The target is a histidine phosphatase family protein from Pleomorphomonas, possibly a single domain of it. Its site combines several helices with neighbouring loops, and faces a 72-residue helical minibinder.

Target: MALRLTLIPVPTGNDARAPLFPGRGRLELSPESPGESLAEGVRRRLADADHIVHASEMVLGGGVGGEAAALAEVDYGGWAGRAMAEVAGADPEAFELWRTDMAAAPHGGESFMAVRARVGRWLASIEGRKGHCVALCSPVIARVALTAALDIPLPTIWRLDPTPWSAIELTFHRGRWALRLG

Starting binder: GFSIDLDSDNPVVAIFLKQAEEIAKVLIKRSKEKVKDGRSPELVEKLKDYVDVFFAMYGDDAEAKEEVKEKI

A model of the two together, with the target as the first chain:
Amino acid sequence: MALRLTLIPVPTGNDARAPLFPGRGRLELSPESPGESLAEGVRRRLADADHIVHASEMVLGGGVGGEAAALAEVDYGGWAGRAMAEVAGADPEAFELWRTDMAAAPHGGESFMAVRARVGRWLASIEGRKGHCVALCSPVIARVALTAALDIPLPTIWRLDPTPWSAIELTFHRGRWALRLG
Amino acid sequence: GFSIDLDSDNPVVAIFLKQAEEIAKVLIKRSKEKVKDGRSPELVEKLKDYVDVFFAMYGDDAEAKEEVKEKI
């Protein structure tokens, strides 16, 4: 019996229309936020899931699902809440280090390597589950989870472009994860 | 000086182009390389790499990302 895992990248968005490093605030979720058709797809997947988990900063209506601390947003330390262009302009050497060295954490928070380690442990912890698991997490965490599941280089996170509120379908079968496209 | 055409029907594209232009001006000011108008191939490629990061963090569609990269 294969495990199905659907990752749903939930936008960390703000109305500033500028890319900010996510802060530490709670994110309240309404399925209606992504529009009628996207909200229905998300609702349908949640209704059909055997297990629902979400990042610890997310608050789903009606107390749906369980919190998975391992899926929490990246801790961006002192960069949290700042515009990415502002950080890149103010300290381009630190920004470049952060972008290219997956072990670095010049912001004082978590490196991407540390994030992948905790996400990878979570993926391993669910391999014995049956049926369909739906996990809601930030787009960056979804990208990191893909790299961990598929054993691809961590810098690939900058080349993955999942649509917000979409479904990233993974299966665990015979000791390995596989991505379903299409 | 270095400039980017900010005109776009997509306001997300315009925002990212403005940010890329601001970053480019900072990087040119810090650069030891001298090129006309400040537009070196290395600067352009670095800005495109930053656009990949910005869109990865923003989570918007791939078409907007490609438009931004083309206009840089």
């Amino acid at each position: 019996m294969a495990l199905r895992l659907t990752l749903i990248p939930v936008p960390t968005g703000n109305d500033a229309r500028a890319p900010l490093f996510p802060g530490r605030g709670r994110l309240e979720l309404s399925p209606e936020s992504p529009g009628e058709s996207l909200a229905e797809g998300v609702r349908r997947r949640l209704a059909d899931a055997d297990h629902i988990v979400h990042a610890s900063e997310m608050v789903l209506g009606g107390g749906v699902g369980g919190e998975a601390a391992a899926l929490a947003e990246v801790d961006y330390g002192g960069w949290a809440g700042r515009a990415m262009a502002e950080v890149a302009g103010a300290d381009p050497e630190a920004f470049e280090l952060w972008r290219t060295d997956m072990a670095a954490a010049p912001h004082g928070g978590e490196s991407f390597m540390a994030v992948r380690a905790r996400v990878g442990r979570w993926l391993a912890s669910i391999e014995g589950r049956k049926g369909h698991c739906v996990a809601l997490c930030s787009p960056v965490i979804a990208r990191v989870a893909l790299t961990a599941a598929l054993d691809i280089p961590l810098p690939t996170i900058w080349r993955l472009d999942p649509t917000p509120w979409s479904a990233i379908e993974l299966t665990f079968h015979r000791g390995r994860w596989a991505l379903r496209l299409g | 000086g270095f400039s980017i055409d900010l005109d776009s029907d997509n306001p997300v594209v315009a925002i990212f182009l403005k940010q890329a232009e601001e970053i480019a001006k900072v990087l040119i000011k810090r650069s030891k390389e001298k090129v006309k108008d400040g537009r070196s191939p290395e600067l352009v490629e670095k800005l495109k790499d930053y656009v990949d990061v910005f869109f990865a963090m923003y989570g918007d569609d791939a078409e907007a990302k490609e438009e931004v990269k083309e206009k840089i």

All structures and outcomes here are computed, and none has been tested experimentally. Each design is built on and compared with the baseline, the best binder so far. Swapped residues belong to the binder, and the residues they contact belong to the target.

## Design 1

In the binder's second helix, Phe55 grazes Arg143, while Ala56 rests on Trp158 and hydrogen-bonds to Arg143 through its backbone. What does F55R+A56S do?

Prediction: The pair is predicted to impair binding severely. No reliable pose emerges, so contacts cannot explain the result, though a new positive charge near Arg143 may be unwelcome.

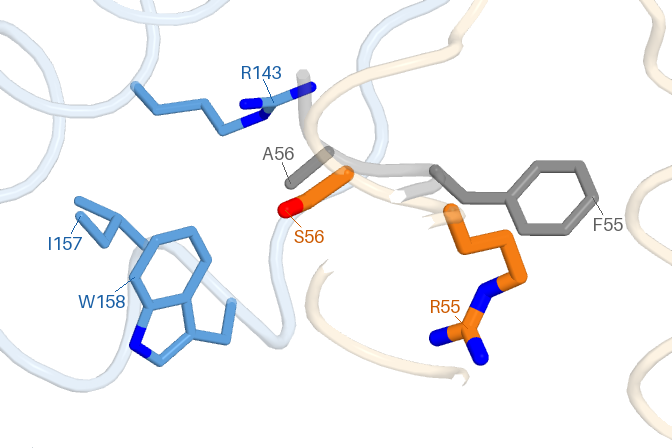
F55R+A56S beside target Arg143, Ile157 and Trp158, with old side chains gray, new ones orange and target residues blue. Each close-up shows one of several predicted models, with close polar atoms joined by dashes; the discussion ignores those that don't recur across predictions.

## Design 2

Met57, in the second helix, lies against Phe21, Tyr76, Met84 and Val140; loop residue Asp60 has no lasting partner. How does M57I+D60Y fare?

Prediction: It is predicted to improve binding and becomes the baseline. Ile57 meets Phe21, Pro22, Met84 and Trp98 and gains a backbone hydrogen bond to Thr12. Tyr60 brushes Gly13, Asn14 and Pro164. Branched isoleucine may suit this greasy pocket, but either swap could be responsible.

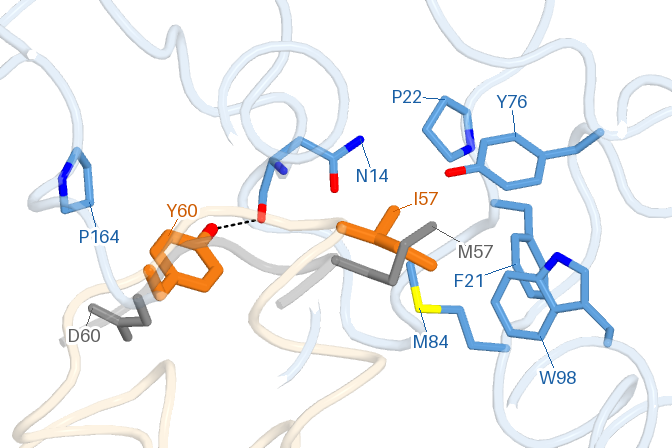
M57I+D60Y among target Asn14, Phe21, Pro22, Met84 and Trp98.

## Design 3

Val53, in the second helix, nestles against Trp98, Arg99 and Trp158. What follows from V53L?

Prediction: Leucine is predicted to impair binding. It also reaches Phe95, but binder residues 56 and 57 lose their backbone hydrogen bonds. The longer side chain probably nudges the helix out of place.

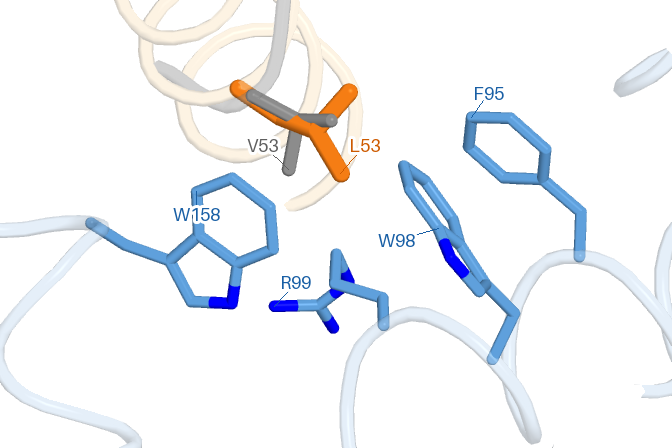
V53L with target Phe95, Trp98, Arg99 and Trp158.

## Design 4

Glu22, in the first helix, skims Ala85. Tyr58, in the second, touches Gly13, Pro19 and Met84 and shares a backbone hydrogen bond with Thr12. What about E22D+Y58F?

Prediction: Modelled binding is essentially unchanged, and the baseline stays. Asp22 has no steady partner; Phe58 keeps tyrosine's contacts and adds Leu20, suggesting that the hydroxyl contributes little.

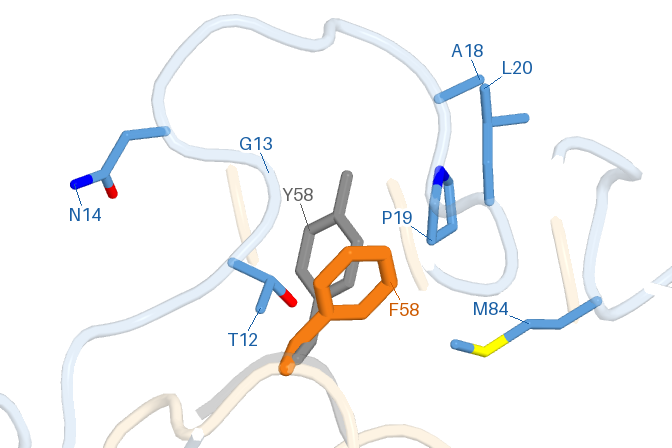
Y58F near target Thr12, Gly13, Pro19, Leu20 and Met84.

## Design 5

Ile23, in the first helix, leans on Ala85, and Ile57 sits among Phe21, Pro22, Met84 and Trp98. Where does I23T+I57M lead?

Prediction: Together they are predicted to impair binding. Thr23 only skims Ala85 and Ala88. Met57 touches more residues, yet binder Tyr58 loses its backbone bond to Thr12. Lost nonpolar packing at 23 or a shifted helix could be the cause.

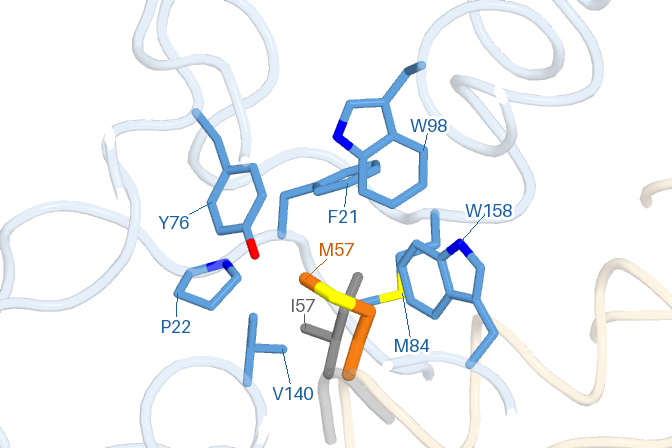
I57M amid target Phe21, Pro22, Tyr76, Met84, Trp98 and Val140.

## Design 6

Phe16, in the first helix, covers Pro19, and Ala56 fits against Arg143 and Trp158. What is expected of F16N+A56W?

Prediction: These swaps are predicted to impair binding greatly. Asn16 hardly reaches Pro19. Trp56 adds Trp98 and Val140, but backbone hydrogen bonds from binder positions 56 and 57 vanish. Crowding and the loss of a ring over proline are both plausible causes.

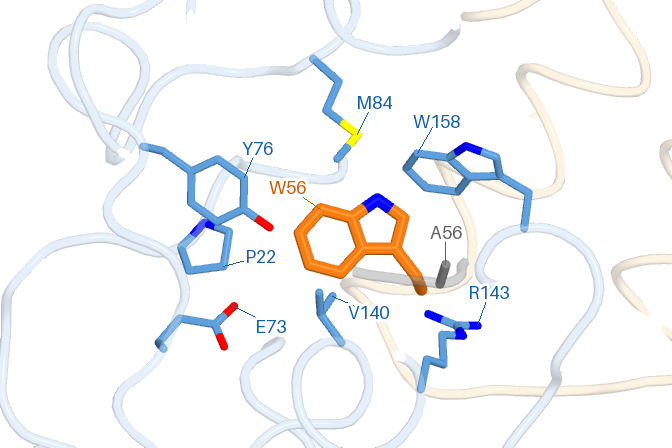
A56W near target Val140, Arg143 and Trp158.

## Design 7

Tyr58 lies on Gly13, Pro19 and Met84, its backbone bonded to Thr12. What does Y58T bring?

Prediction: This single swap is predicted to improve binding and joins the baseline. Thr58 only brushes Pro11, Thr12, Pro19, Met84 and Pro139, while binder Gln19 gains Ala18 and binder Ile57 gains Val140. Shedding the ring may let neighbours settle better, although the contacts give no full explanation.

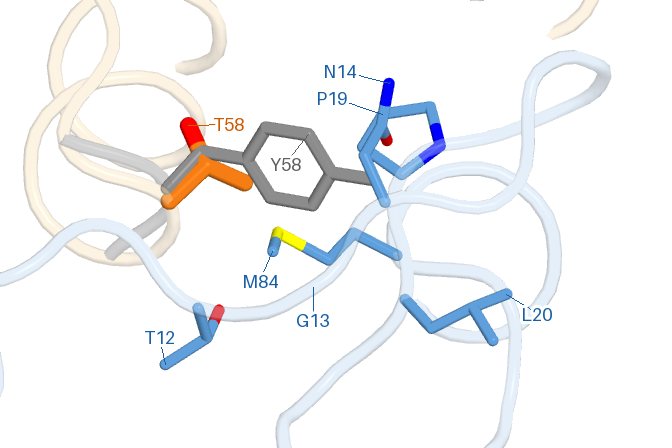
Y58T beside target Thr12, Gly13, Pro19 and Met84.

## Design 8

Arg30, in the first helix, rests on Pro92, and Ala56 on Arg143 and Trp158. How does R30Q+A56G compare?

Prediction: The combination is predicted to impair binding. Gln30 merely grazes Gly89 and Pro92. Gly56 makes a backbone bond to Arg143 but gives up alanine's packing. Both swaps remove contact surface, and glycine may also loosen the helix.

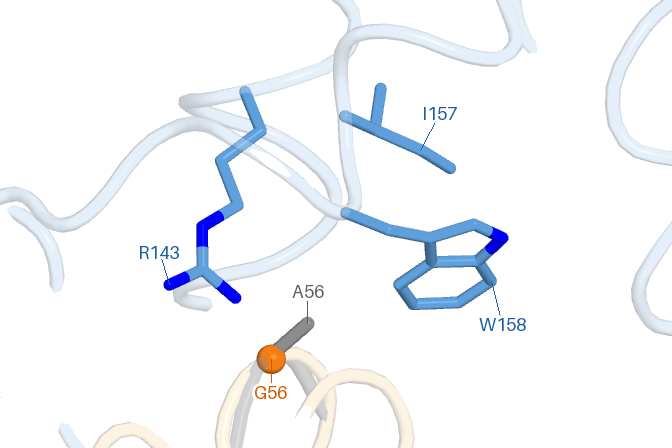
A56G with target Arg143, Ile157 and Trp158.

## Design 9

Arg30 touches Pro92, and Lys65, in the third helix, forms a salt bridge with Asp161. What comes of R30M+K65H?

Prediction: The change is predicted to impair binding. Met30 retains Pro92, but His65 scarcely reaches Asp161, and binder Ala62 loses that residue too. Shorter, mostly neutral histidine is probably a poor substitute for lysine, though arginine's lost charge may also count.

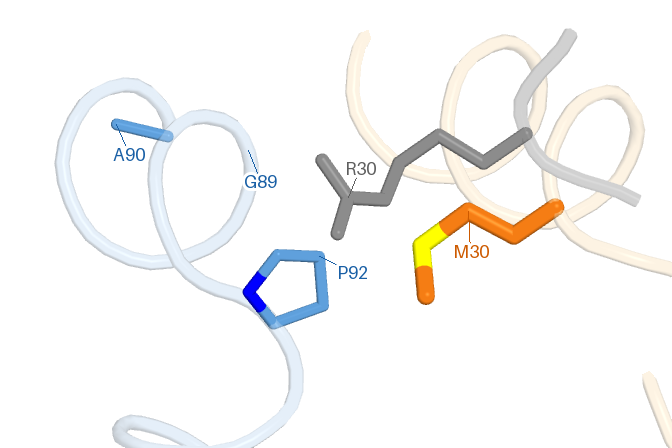
R30M near target Gly89, Ala90 and Pro92.

## Design 10

Val26, in the first helix, sits over Gly89, and Ala56 against Arg143 and Trp158. What does V26L+A56Y yield?

Prediction: It is predicted to impair binding sharply. Leu26 still meets Gly89. Tyr56 extends to Asp161 and bonds to Arg143 through its backbone, while binder Asp49 stops packing on Arg99 and binder Ala62 leaves Asp161. The ring may wedge the surfaces apart, though leucine's part is unknown.

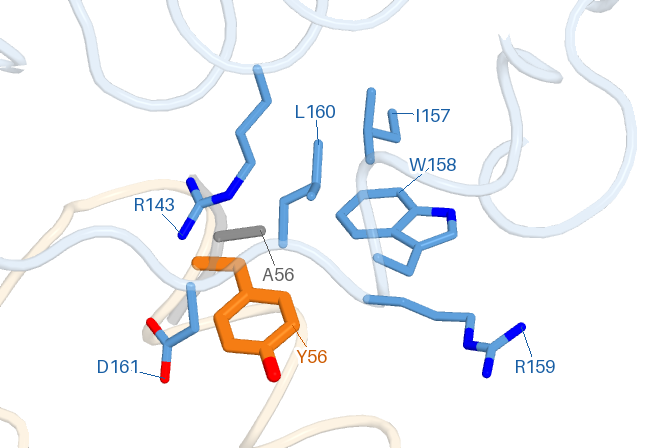
A56Y alongside target Arg143, Trp158 and Asp161.

## Design 11

Ala56 contacts Arg143 and Trp158, while Ile57 now touches Pro22, Tyr76, Met84, Trp98, Val140 and Trp158. What happens with A56W+I57F?

Prediction: This pairing is predicted to impair binding heavily. Trp56 reaches Phe112 and Val140 and hydrogen-bonds to Ile157's backbone; Phe57 trades Trp158 for Phe21. Further along, binder Tyr50 loses its hydrogen bond to Glu96. The added bulk likely unseats the helix.

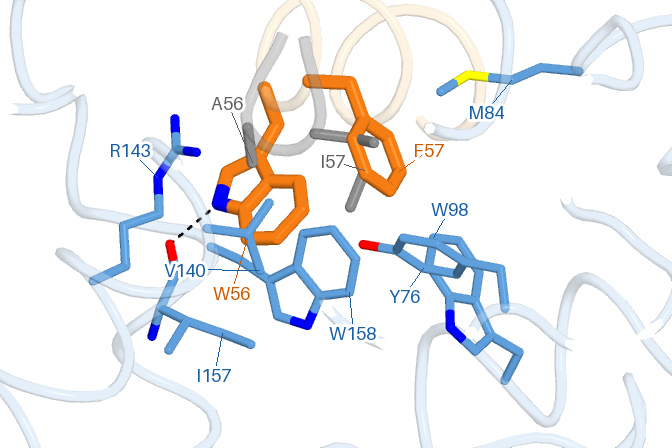
A56W+I57F among target Tyr76, Trp98, Val140, Arg143 and Trp158.

## Design 12

Tyr60 lies against Asn14 and hydrogen-bonds to it. What is the effect of Y60M?

Prediction: Computed binding holds about level, so tyrosine stays. Met60 lightly touches Pro11, Asn14 and Pro164, which suggests that neither the ring nor its hydrogen bond is essential.

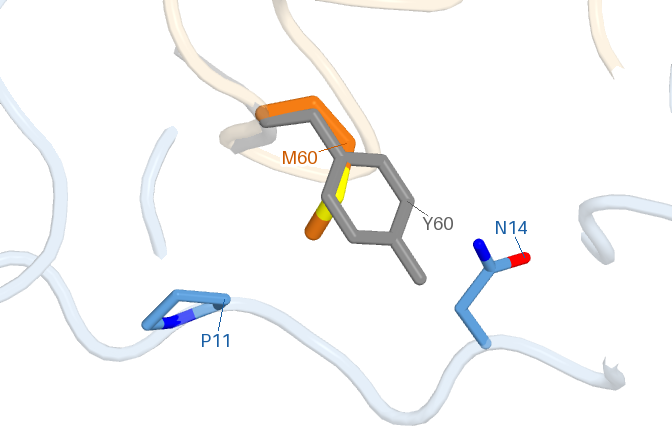
Y60M next to target Pro11 and Asn14.

## Design 13

Val26 rests on Gly89, and Phe54, in the second helix, on Met84 and Phe95. How does V26D+F54M turn out?

Prediction: The two are predicted to improve binding and are carried forward. Asp26 stays on Gly89, Met54 keeps only Met84, and binder Ile23 gains Ala88. Flexible methionine may ease the fit, but the contacts do not show which swap helps.

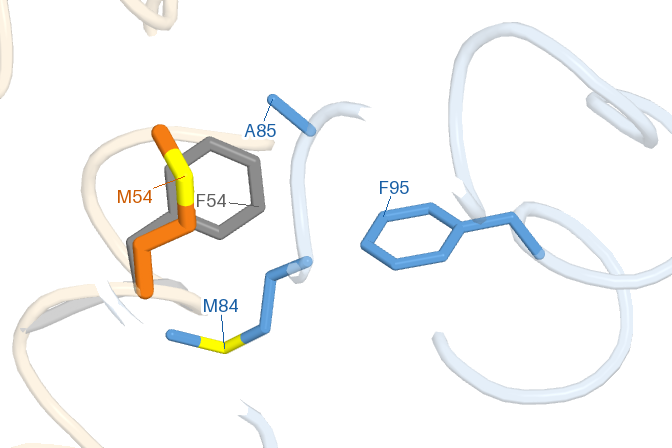
F54M with target Met84, Ala85 and Phe95.

## Design 14

Met54 touches Met84. Thr58 now lies on Gly13 and Pro19, with backbone hydrogen bonds to Thr12 and Gly13. What does M54F+T58Y do?

Prediction: Restoring both rings is predicted to impair binding. Phe54 regains Phe95, and Tyr58 reaches Met84 and Leu20's backbone but loses the bond to Gly13. Binder Ile57 slips off Val140 and Trp158, consistent with bulk nearby disturbing its seat.

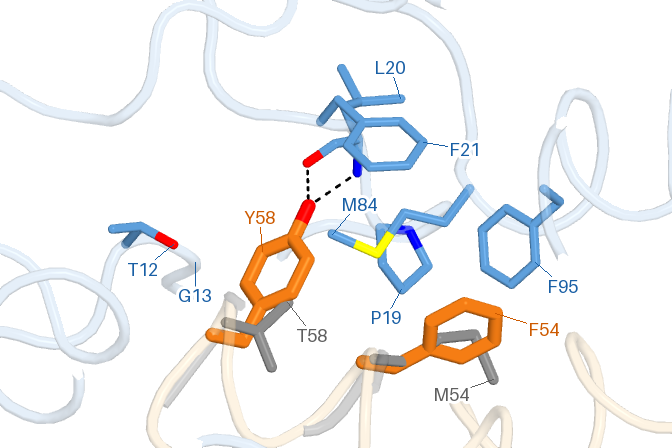
M54F+T58Y near target Thr12, Gly13, Leu20, Met84 and Phe95.

## Design 15

Leu27, in the first helix, presses on Pro92, while Tyr60 covers Gly13 and hydrogen-bonds to Asn14's backbone. What about L27N+Y60W?

Prediction: They are predicted to impair binding. Asn27 finds no stable contact, and Trp60 rests on Asn14 without the hydrogen bond. Since position 60 tolerates methionine, losing leucine's nonpolar contact is the likelier cause, though tryptophan may be too large.

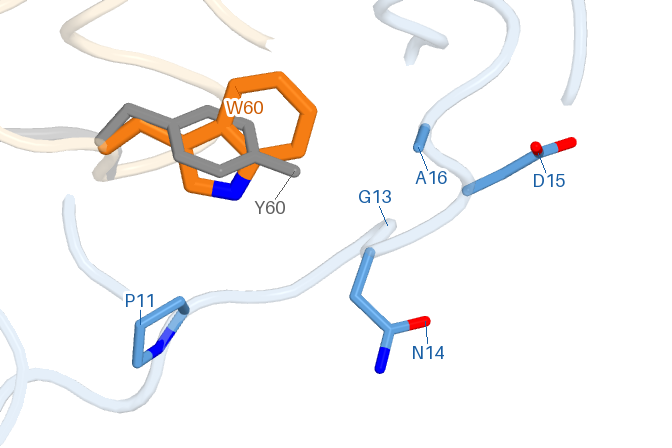
Y60W beside target Pro11, Gly13 and Asn14.

## Design 16

Phe16 sits on Pro19, and Val53 against Trp98, Arg99 and Trp158. What results from F16L+V53F?

Prediction: The swaps are predicted to impair binding substantially. Leu16 keeps Pro19 and Phe53 adds Phe95, but binder Ile23, Leu27 and Tyr50 lose their links to Ala88, Pro92 and Glu96, respectively. As with leucine at 53, excess bulk probably displaces the helix, though the swap at 16 may contribute.

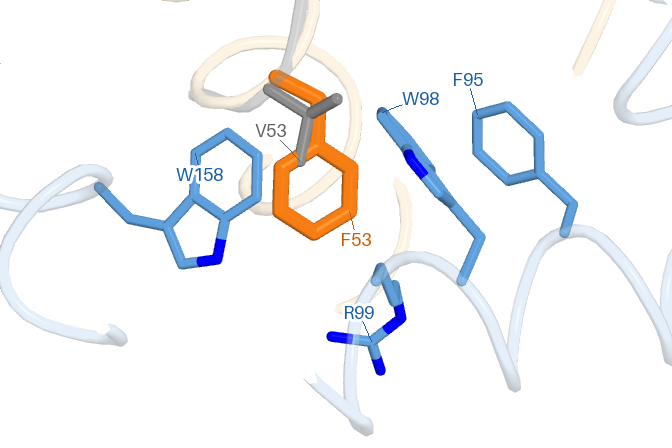
V53F against target Phe95, Trp98, Arg99 and Trp158.

## What the target wants

The best binder is Design 13, carrying V26D+F54M+M57I+Y58T+D60Y. Its interface is modelled with confidence, and it is predicted to bind far better than the start.

Final binder: GFSIDLDSDNPVVAIFLKQAEEIAKDLIKRSKEKVKDGRSPELVEKLKDYVDVMFAITGYDAEAKEEVKEKI

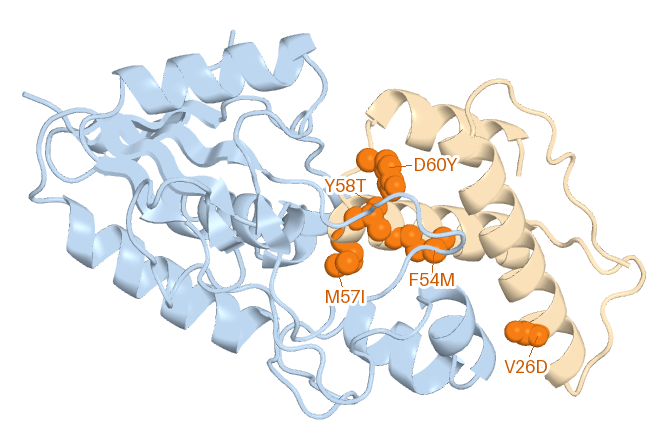
The final complex, with the target pale blue, the binder pale orange and side chains that differ from the start as orange spheres.

The predictions favor compact side chains along the binder's second helix: valine at 53 against target Trp98 and Trp158, alanine at 56 beside target Arg143, and threonine at 58 against the target's Thr12–Gly13 backbone. Isoleucine at 57 and methionine at 54 supply nonpolar contact around target Met84, although neither is tested alone.

On the first helix, they favor keeping hydrophobic Phe16, Ile23 and Leu27 over target Pro19, Ala85 and Pro92, with aspartate acceptable at 26. Binder Arg30, Asp49 and Lys65 pair with target Glu93, Arg99 and Asp161, and binder Tyr50 hydrogen-bonds to target Glu96. Position 60 accepts tyrosine or methionine.

The main thing to avoid is extra bulk at 53, 56 or 58. Every design with an aromatic ring at 53 or 56 is predicted to bind far worse, even though that ring touches more of the target.